The binder covers a surface of flavin mononucleotide-binding protein made of helices, neighbouring loops and a little strand, where aromatic and aliphatic side chains lie among charged ones. It is a helical minibinder of 92 residues.

Target sequence: MTDLTTSAIERVLRNNYLGHLAYLWQGKPYLIPITYYFDPADNTIVSYTSDGHKINAMRNNNSVTVQVEEIQSMFNWESAMVHGTFEELEGNIAKQKLHLFTEGVKSIIRRKERREVEFINEFSSKLYERGNPIVYQVKILEISGKRRET

Starting binder: DEALERLSPEERARLRAYIEEILRALDAGDEEGVRELFHERIPPFLSAAIAADIFSALIGYIAFGDEEQRQQAKASMEELRARLEAVERRRQ

Predicted structure:
């Protein structure tokens, strides 16, 4: 198991749209799946959520982690991890970032092999939240990654 | 286009009916109806690509609720309908 280079970490982030977000509430870590888009232009990860608990937690403590992985087998995988800060977006910037997110995710899906059953479950469950969604981003502070091959 | 072509004729008909319900809700300014159609009634047979098209068409209106976003959602859903109709014509 070896460390990923910066370019390999960024490739993992660029090629995927599903990952996990870790956040803190009252000293406890929470970990949930998210749909995201890595914006290399300003070094951010863009997403949205309607989950009030997650929103309140990240407003209270903006320290977050995003993890993204590519797994072919037990002996062949790559994992990228991002430490950063939550930032809630509003107004025209939120609209611009949401548009970037939707176009980016669509582009990635069109490039990858389809997993119709898996995608629908993942996509629907993360996007199926009642309430008004907010658009947010993670400003990236540091990245790291690991791989296992053969 | 490939994702729409892979649907059966019955699945395409169900998708068309779903699109028409969304368009009627958008025309009426029924934001809650659009939320319900997306969150509760999205057809389960849709591929990732089609679901992403519907999501990207609607999420701006769901998130911001303004007239600009409503019109953009309408245009995007009308485009999806046109793509579906083109596939149906080729399959005949």
């Amino acid at each position: 198991m070896t460390d990923l280079t910066t370019s390999a970490i960024e490739r993992v982030l660029r090629n995927n749209y599903l990952g996990h977000l870790a956040y803190l509430w009252q000293g406890k870590p929470y970990l949930i799946p998210i749909t995201y888009y890595f914006d290399p232009a300003d070094n951010t990860i863009v997403s949205y959520t309607s989950d009030g608990h997650k929103i309140n937690a990240m407003r209270n403590n903006n320290s977050v982690t995003v993890q993204v992985e590519e797994i072919q087998s037990m002996f062949n995988w790559e994992s990228a991890m991002v430490h950063g800060t939550f930032e809630e977006l509003e107004g025209n910037i939120a609209k611009q970032k949401l548009h970037l997110f939707t176009e980016g995710v669509k582009s990635i899906i069109r490039r990858k092999e389809r997993r119709e059953v898996e995608f629908i479950n993942e996509f629907s469950s993360k996007l199926y939240e009642r309430g008004n969604p907010i658009v947010y981003q993670v400003k990236i502070l540091e990245i790291s990654g690991k791989r296992r091959e053969t | 286009d490939e994702a729409l072509e892979r649907l059966s004729p019955e699945e395409r008909a169900r998708l068309r009916a779903y699109i028409e319900e969304i368009l009627r809700a958008l025309d009426a300014g029924d934001e809650e109806g659009v939320r319900e159609l997306f969150h509760e009634r999205i057809p389960p047979f849709l591929s990732a690509a089609i679901a992403a098209d519907i999501f990207s068409a609607l999420i701006g209106y769901i998130a911001f609720g303004d007239e600009e976003q409503r019109q953009q959602a309408k245009a995007s859903m009308e485009e999806l309908r046109a793509r579906l109709e083109a596939v149906e014509r080729r399959r005949q």

All structures here, and every gain, loss or tie, are computed estimates rather than measurements. Each design edits the binder and is compared with the parent, the best design so far, which is replaced only when a design ranks better.

## Design 1: position 46

Binder L46, in a loop, just brushes target I120. How does L46F fare?

It ranks worse. The phenylalanine makes no lasting contact with the target, perhaps because a rigid ring fits this loop less well than leucine.

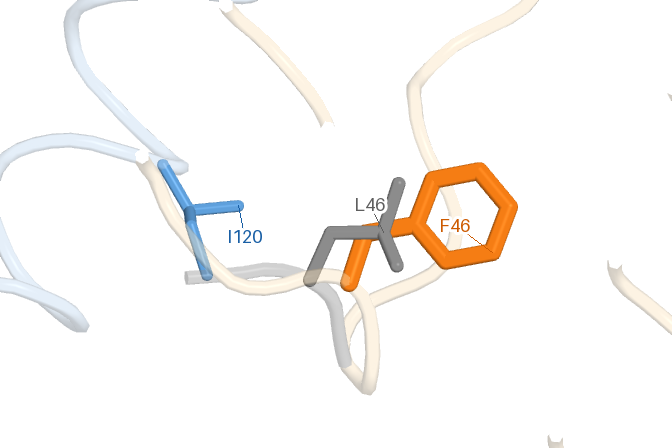
L46F near target I120, with the old side chain in gray, the new one in orange and the target in blue. Dashes in these pictures mark polar contacts in a single prediction; the description keeps to bonds found in a majority of the models.

## Design 2: position 52

Binder A52, in helix 4, grazes target K106, I109 and F123. What does A52L do?

The ranking hardly moves. Leucine rests against K106 and I109, and binder E68 gains a salt bridge to target K95, without a net benefit.

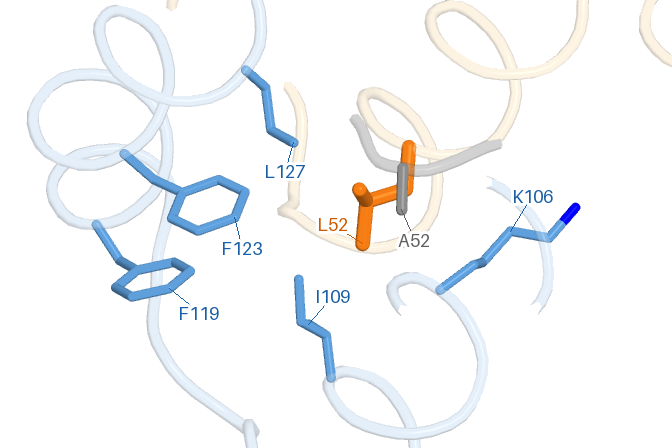
A52L beside target K106, I109 and F123.

## Design 3: position 52

What happens if the same lightly touching alanine takes an aromatic ring, in A52Y?

This design also ties with the parent. Tyrosine hydrogen-bonds to the backbone of target T102 and lies against T102, V105, K106, I109, F123 and L127. Binder F55 loses T102, however, and binder I59 loses target Y48, so the ring may merely redistribute the packing.

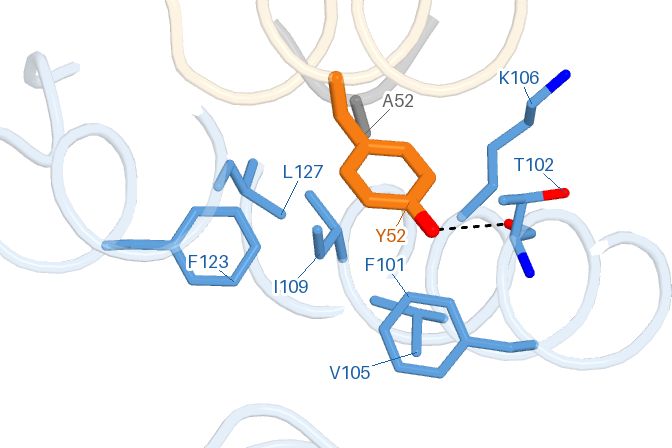
A52Y among target T102, V105, K106, I109, F123 and L127.

## Design 4: position 2

Binder E2, in helix 1, has no regular partner on the target. Does E2L change anything?

Predicted binding stays about level. Leucine finds no partner either, as expected for a position outside the interface.

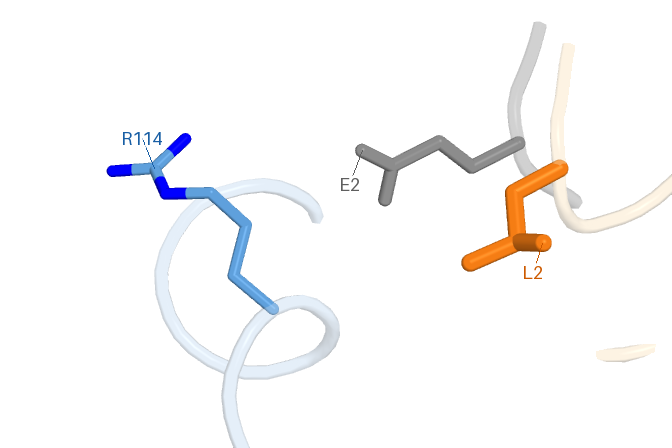
E2L with target R114.

## Design 5: position 56

Binder S56, in helix 4, sits against target T102. How does S56K compare?

It ranks far worse, and the binder can no longer be placed with confidence. A long, positive side chain probably crowds this spot and may be repelled by target K106.

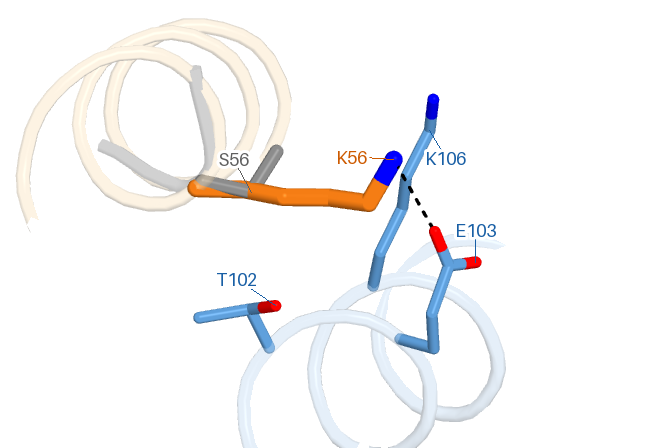
S56K with target T102, E103 and K106.

## Design 6: position 66

Binder D66, in a loop, forms a salt bridge with target K95. What follows from D66S?

The edit is predicted to weaken binding greatly. Serine loses touch with the target, the binder moves, and its F55 leaves target L127. The charge pair seems to anchor the binder's position.

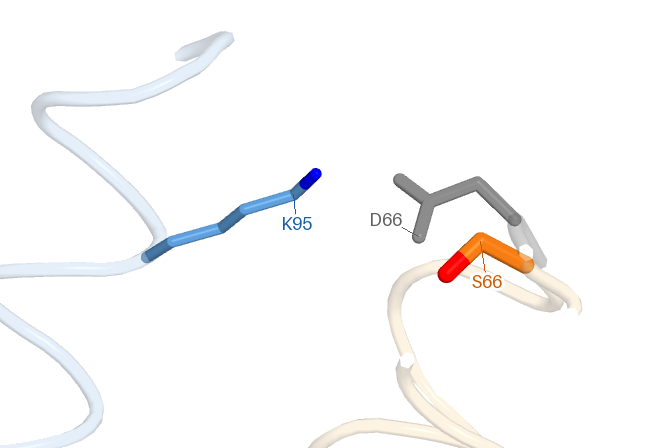
D66S near target K95.

## Design 7: position 56

Binder S56 still lies against target T102. What is the effect of S56A?

It ranks better and becomes the parent. Alanine keeps T102 and adds target K106, although binder I59 loses target Y48. A small, nonpolar, helix-favoring residue likely suits this close approach better than a hydroxyl that must shed water.

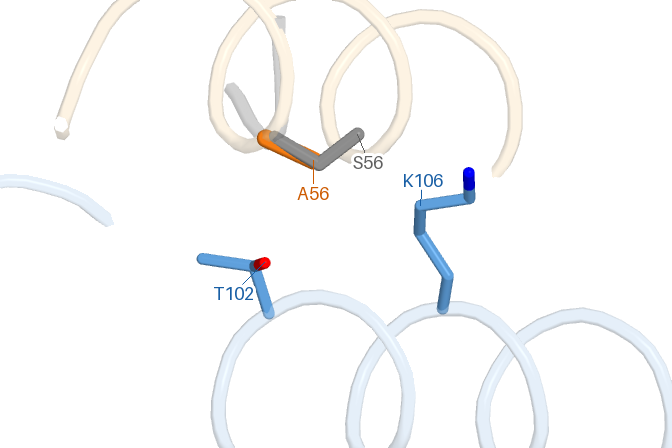
S56A beside target T102 and K106.

## Design 8: position 48

Binder A48, in helix 4, touches target F123 and shares a backbone hydrogen bond with target E118. How does A48G rank?

Worse than the parent. Both contacts go, replaced by a backbone hydrogen bond to target E113, and binder A56 loses target T102. Glycine's flexibility may loosen the helix.

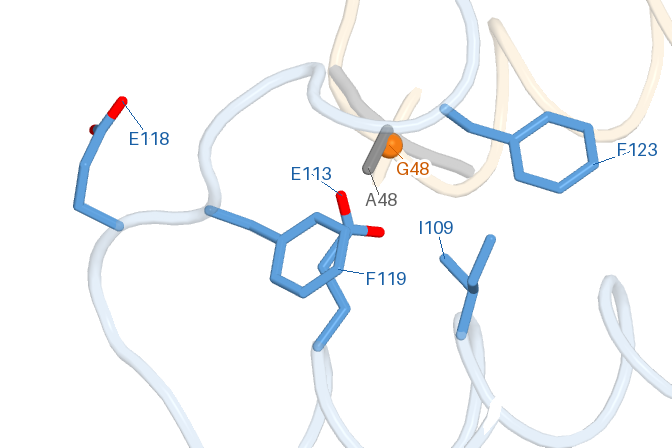
A48G near target E113, E118 and F123.

## Design 9: position 69

Binder Q69, in helix 5, only skims target K95. What comes of Q69W?

The prediction is weaker binding. Tryptophan leans on K95 and binder I59 regains target Y48, but binder A56 parts from target T102 and K106. The bulky ring may prop helix 4 away there.

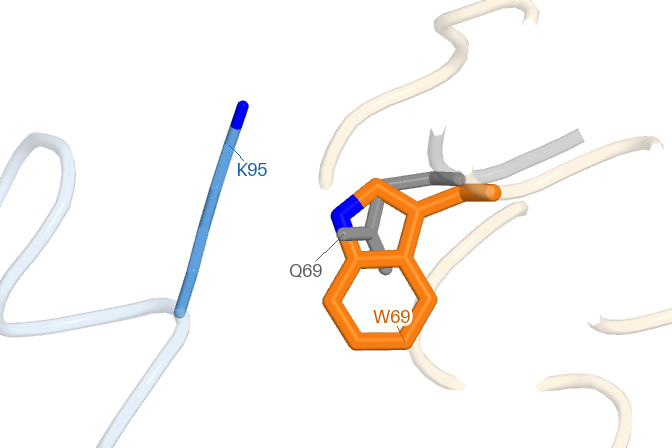
Q69W beside target K95.

## Design 10: position 35

Binder R35, in helix 3, hydrogen-bonds to the backbone of target G131. What does R35L bring?

The rank is essentially unchanged, though the binder settles differently. Leucine meets target L127 and Y128, and binder F38 and H39 reach target S124, while binder E40 loses its salt bridge to target R130. These exchanges appear to cancel.

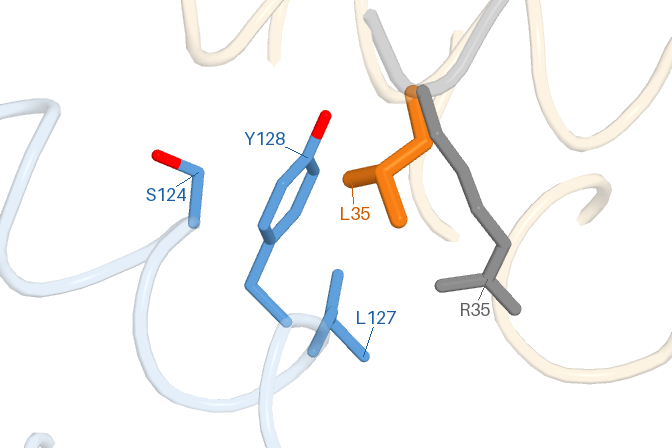
R35L near target S124, L127 and Y128, with the old binder laid onto the new pose.

## Design 11: position 52

In the current parent, binder A52 lightly touches target K106, I109 and L127. How does A52G do?

It ranks far worse. Glycine only grazes target K106 and F123, and binder R35 loses its bond to target G131. Since leucine and tyrosine are tolerated, the likely cost is a less stable helix, or a gap where the methyl group was.

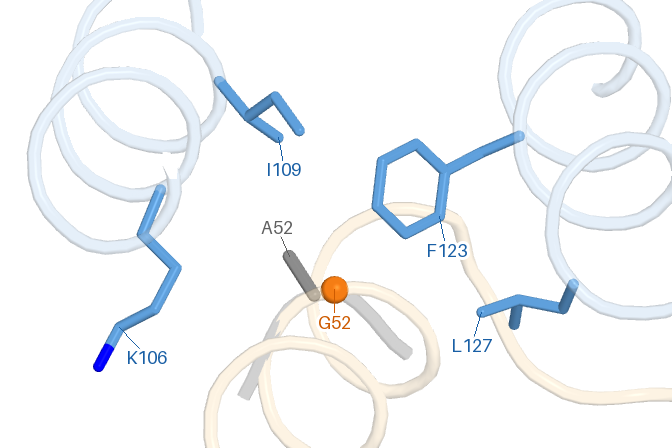
A52G with target K106, I109, F123 and L127.

## Design 12: position 69

Binder Q69 still makes only glancing contact with target K95. What about Q69M?

This edit is predicted to strengthen binding, and the parent now carries S56A/Q69M. Methionine lies against K95. Binder A49 gains target R110 and binder I59 regains target Y48, while binder F64 loses target L98. Tryptophan also reaches K95, so methionine's advantage is probably a slim, flexible chain that fits along the lysine's hydrocarbon stem.

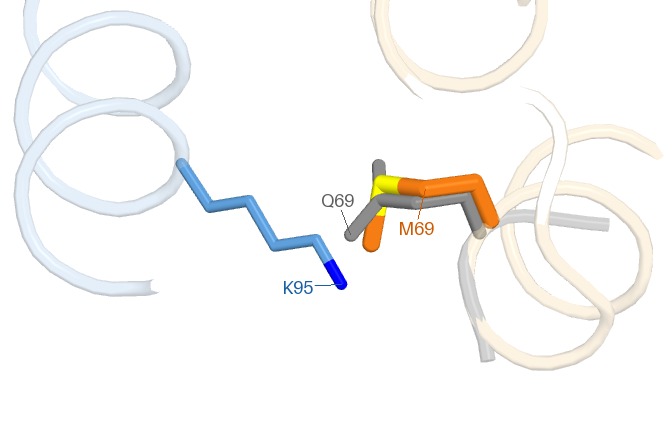
Q69M beside target K95.

## Design 13: position 55

Binder F55, in helix 4, nestles among target Y48, F101, T102, L127 and Y128, with a backbone hydrogen bond to Y128. Where does F55I land?

About level with the parent. Isoleucine touches only L127 and Y128, and binder A49 loses target R110 and E113. The contacts do not explain why this costs so little.

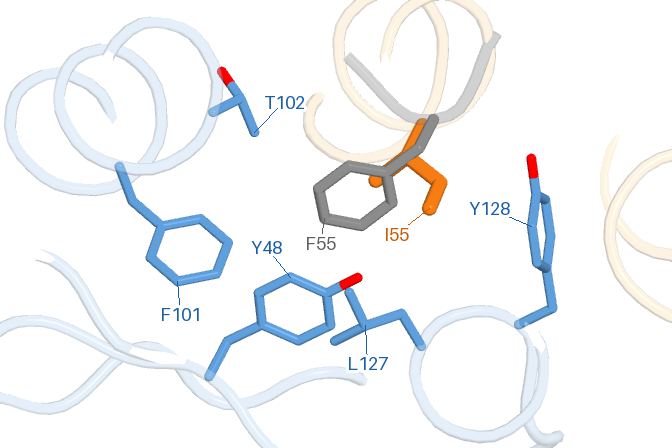
F55I among target Y48, F101, T102, L127 and Y128.

## Design 14: position 55

With binder F55 in that same largely hydrophobic pocket, how does F55W compare?

It ranks better, making S56A/Q69M/F55W the parent. Tryptophan hydrogen-bonds to target Y48 and adds target V105 and F123, giving up Y128, which binder H39 now touches. Since phenylalanine and isoleucine tie, the gain plausibly comes from the indole's longer reach and its hydrogen bond, which neither of those side chains can offer.

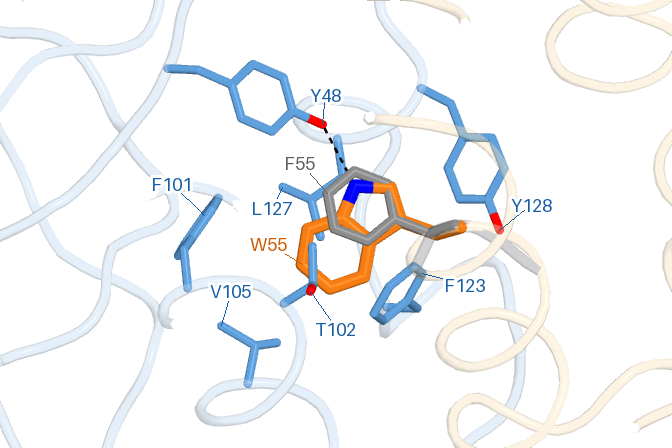
F55W among target Y48, F101, T102, V105, F123 and L127.

## Design 15: position 38

Binder F38, in helix 3, rests on target Y128. Does F38Y make a difference?

No clear one in rank. Tyrosine keeps Y128 and hydrogen-bonds to the backbone of target L127, but binder H39 loses its packing against Y128, possibly an even trade.

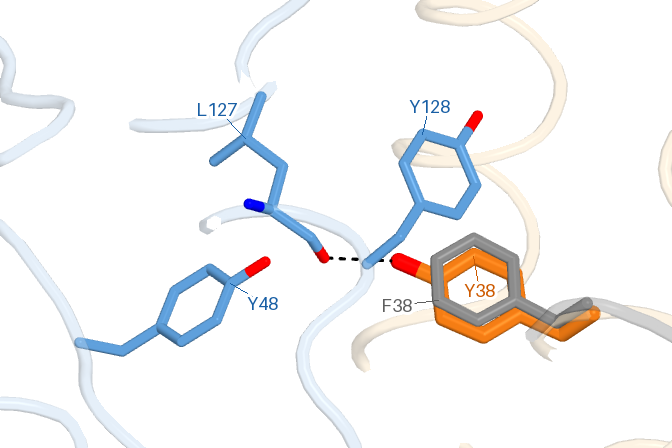
F38Y near target L127 and Y128.

## Design 16: position 60

Binder G60, in helix 4, makes faint contact with target L98. What results from G60W?

Binding is predicted to weaken. Tryptophan covers target L98 and H99, but binder E68 and M69 both lose target K95. The ring probably disturbs the fit around that lysine.

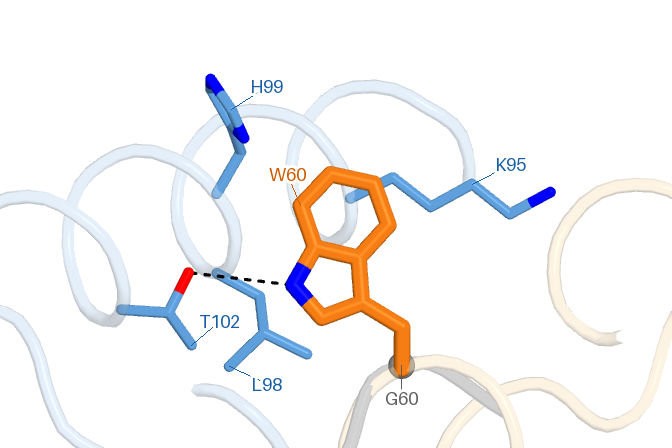
G60W with target K95, L98 and H99.

## Design 17: position 56

Binder A56 fits against target T102 and K106. How does A56H fare?

It ranks worse, even though histidine keeps both and hydrogen-bonds to target E103. The contacts alone do not account for this, but together with serine and lysine it suggests a site that prefers a small, nonpolar side chain.

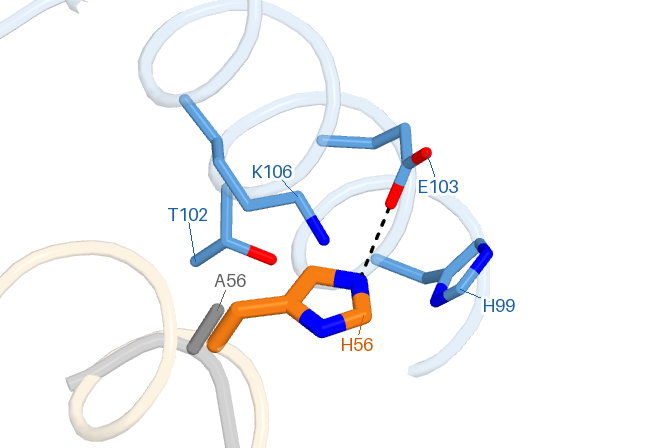
A56H beside target T102, E103 and K106.

## Design 18: position 48

Binder A48 touches target E118 and F123 and keeps its backbone bond to E118. What does A48K do?

The ranking holds about steady. Lysine only skims target Y17, I109 and F119, so alanine's contacts seem dispensable. Unlike glycine, lysine favors a helix, which may be what matters here.

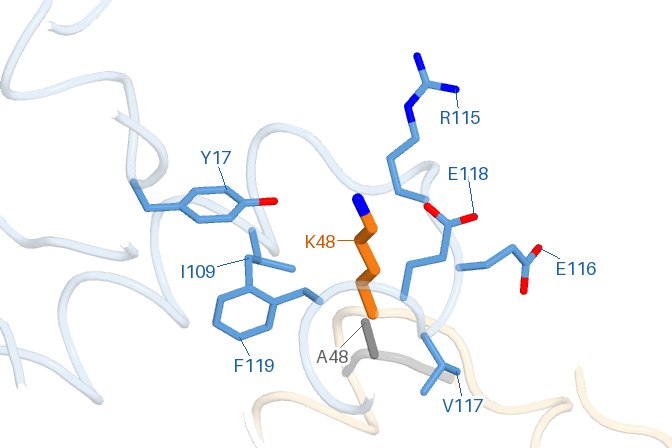
A48K near target Y17, I109, E118 and F119.

## What the target wants

The best design overall is design 14, S56A/Q69M/F55W. It ranks far better than the start, and its interface is predicted with confidence.

Final binder: DEALERLSPEERARLRAYIEEILRALDAGDEEGVRELFHERIPPFLSAAIAADIWAALIGYIAFGDEEMRQQAKASMEELRARLEAVERRRQ

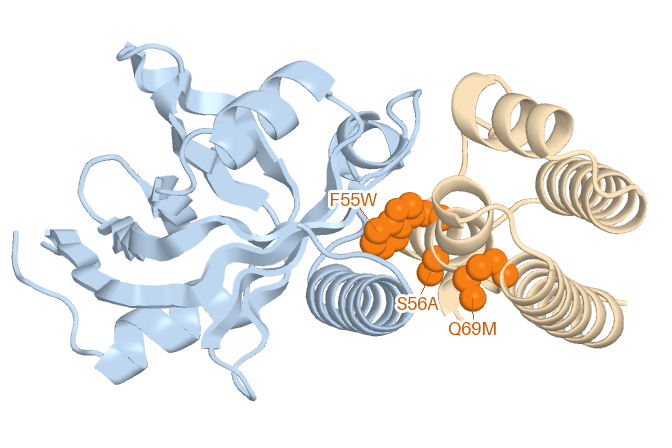
The final complex, with the target in pale blue, the binder in pale orange and the side chains that differ from the start as orange spheres.

The predictions favor an interface carried by binder helix 4. Position 55 does best with tryptophan, which fills the pocket of target Y48, F101, T102, V105, F123 and L127 and hydrogen-bonds to Y48. Position 56 prefers alanine against target T102 and K106. Binder positions 48 and 52 accept the larger side chains tried, but gain nothing over alanine.

Around target K95, the predictions favor an acidic binder residue at 66 and a flexible, nonpolar one at 69. Binder E40 and D53 form further modelled salt bridges, with target R130 and R110, though neither is tested by an edit.

They disfavor glycine at binder 48 or 52, lysine or histidine at 56, serine at 66, phenylalanine at 46, and tryptophan at 60 or 69. Extra contacts from an edited side chain do not reliably raise the rank, so each is best weighed against what the rest of the interface loses.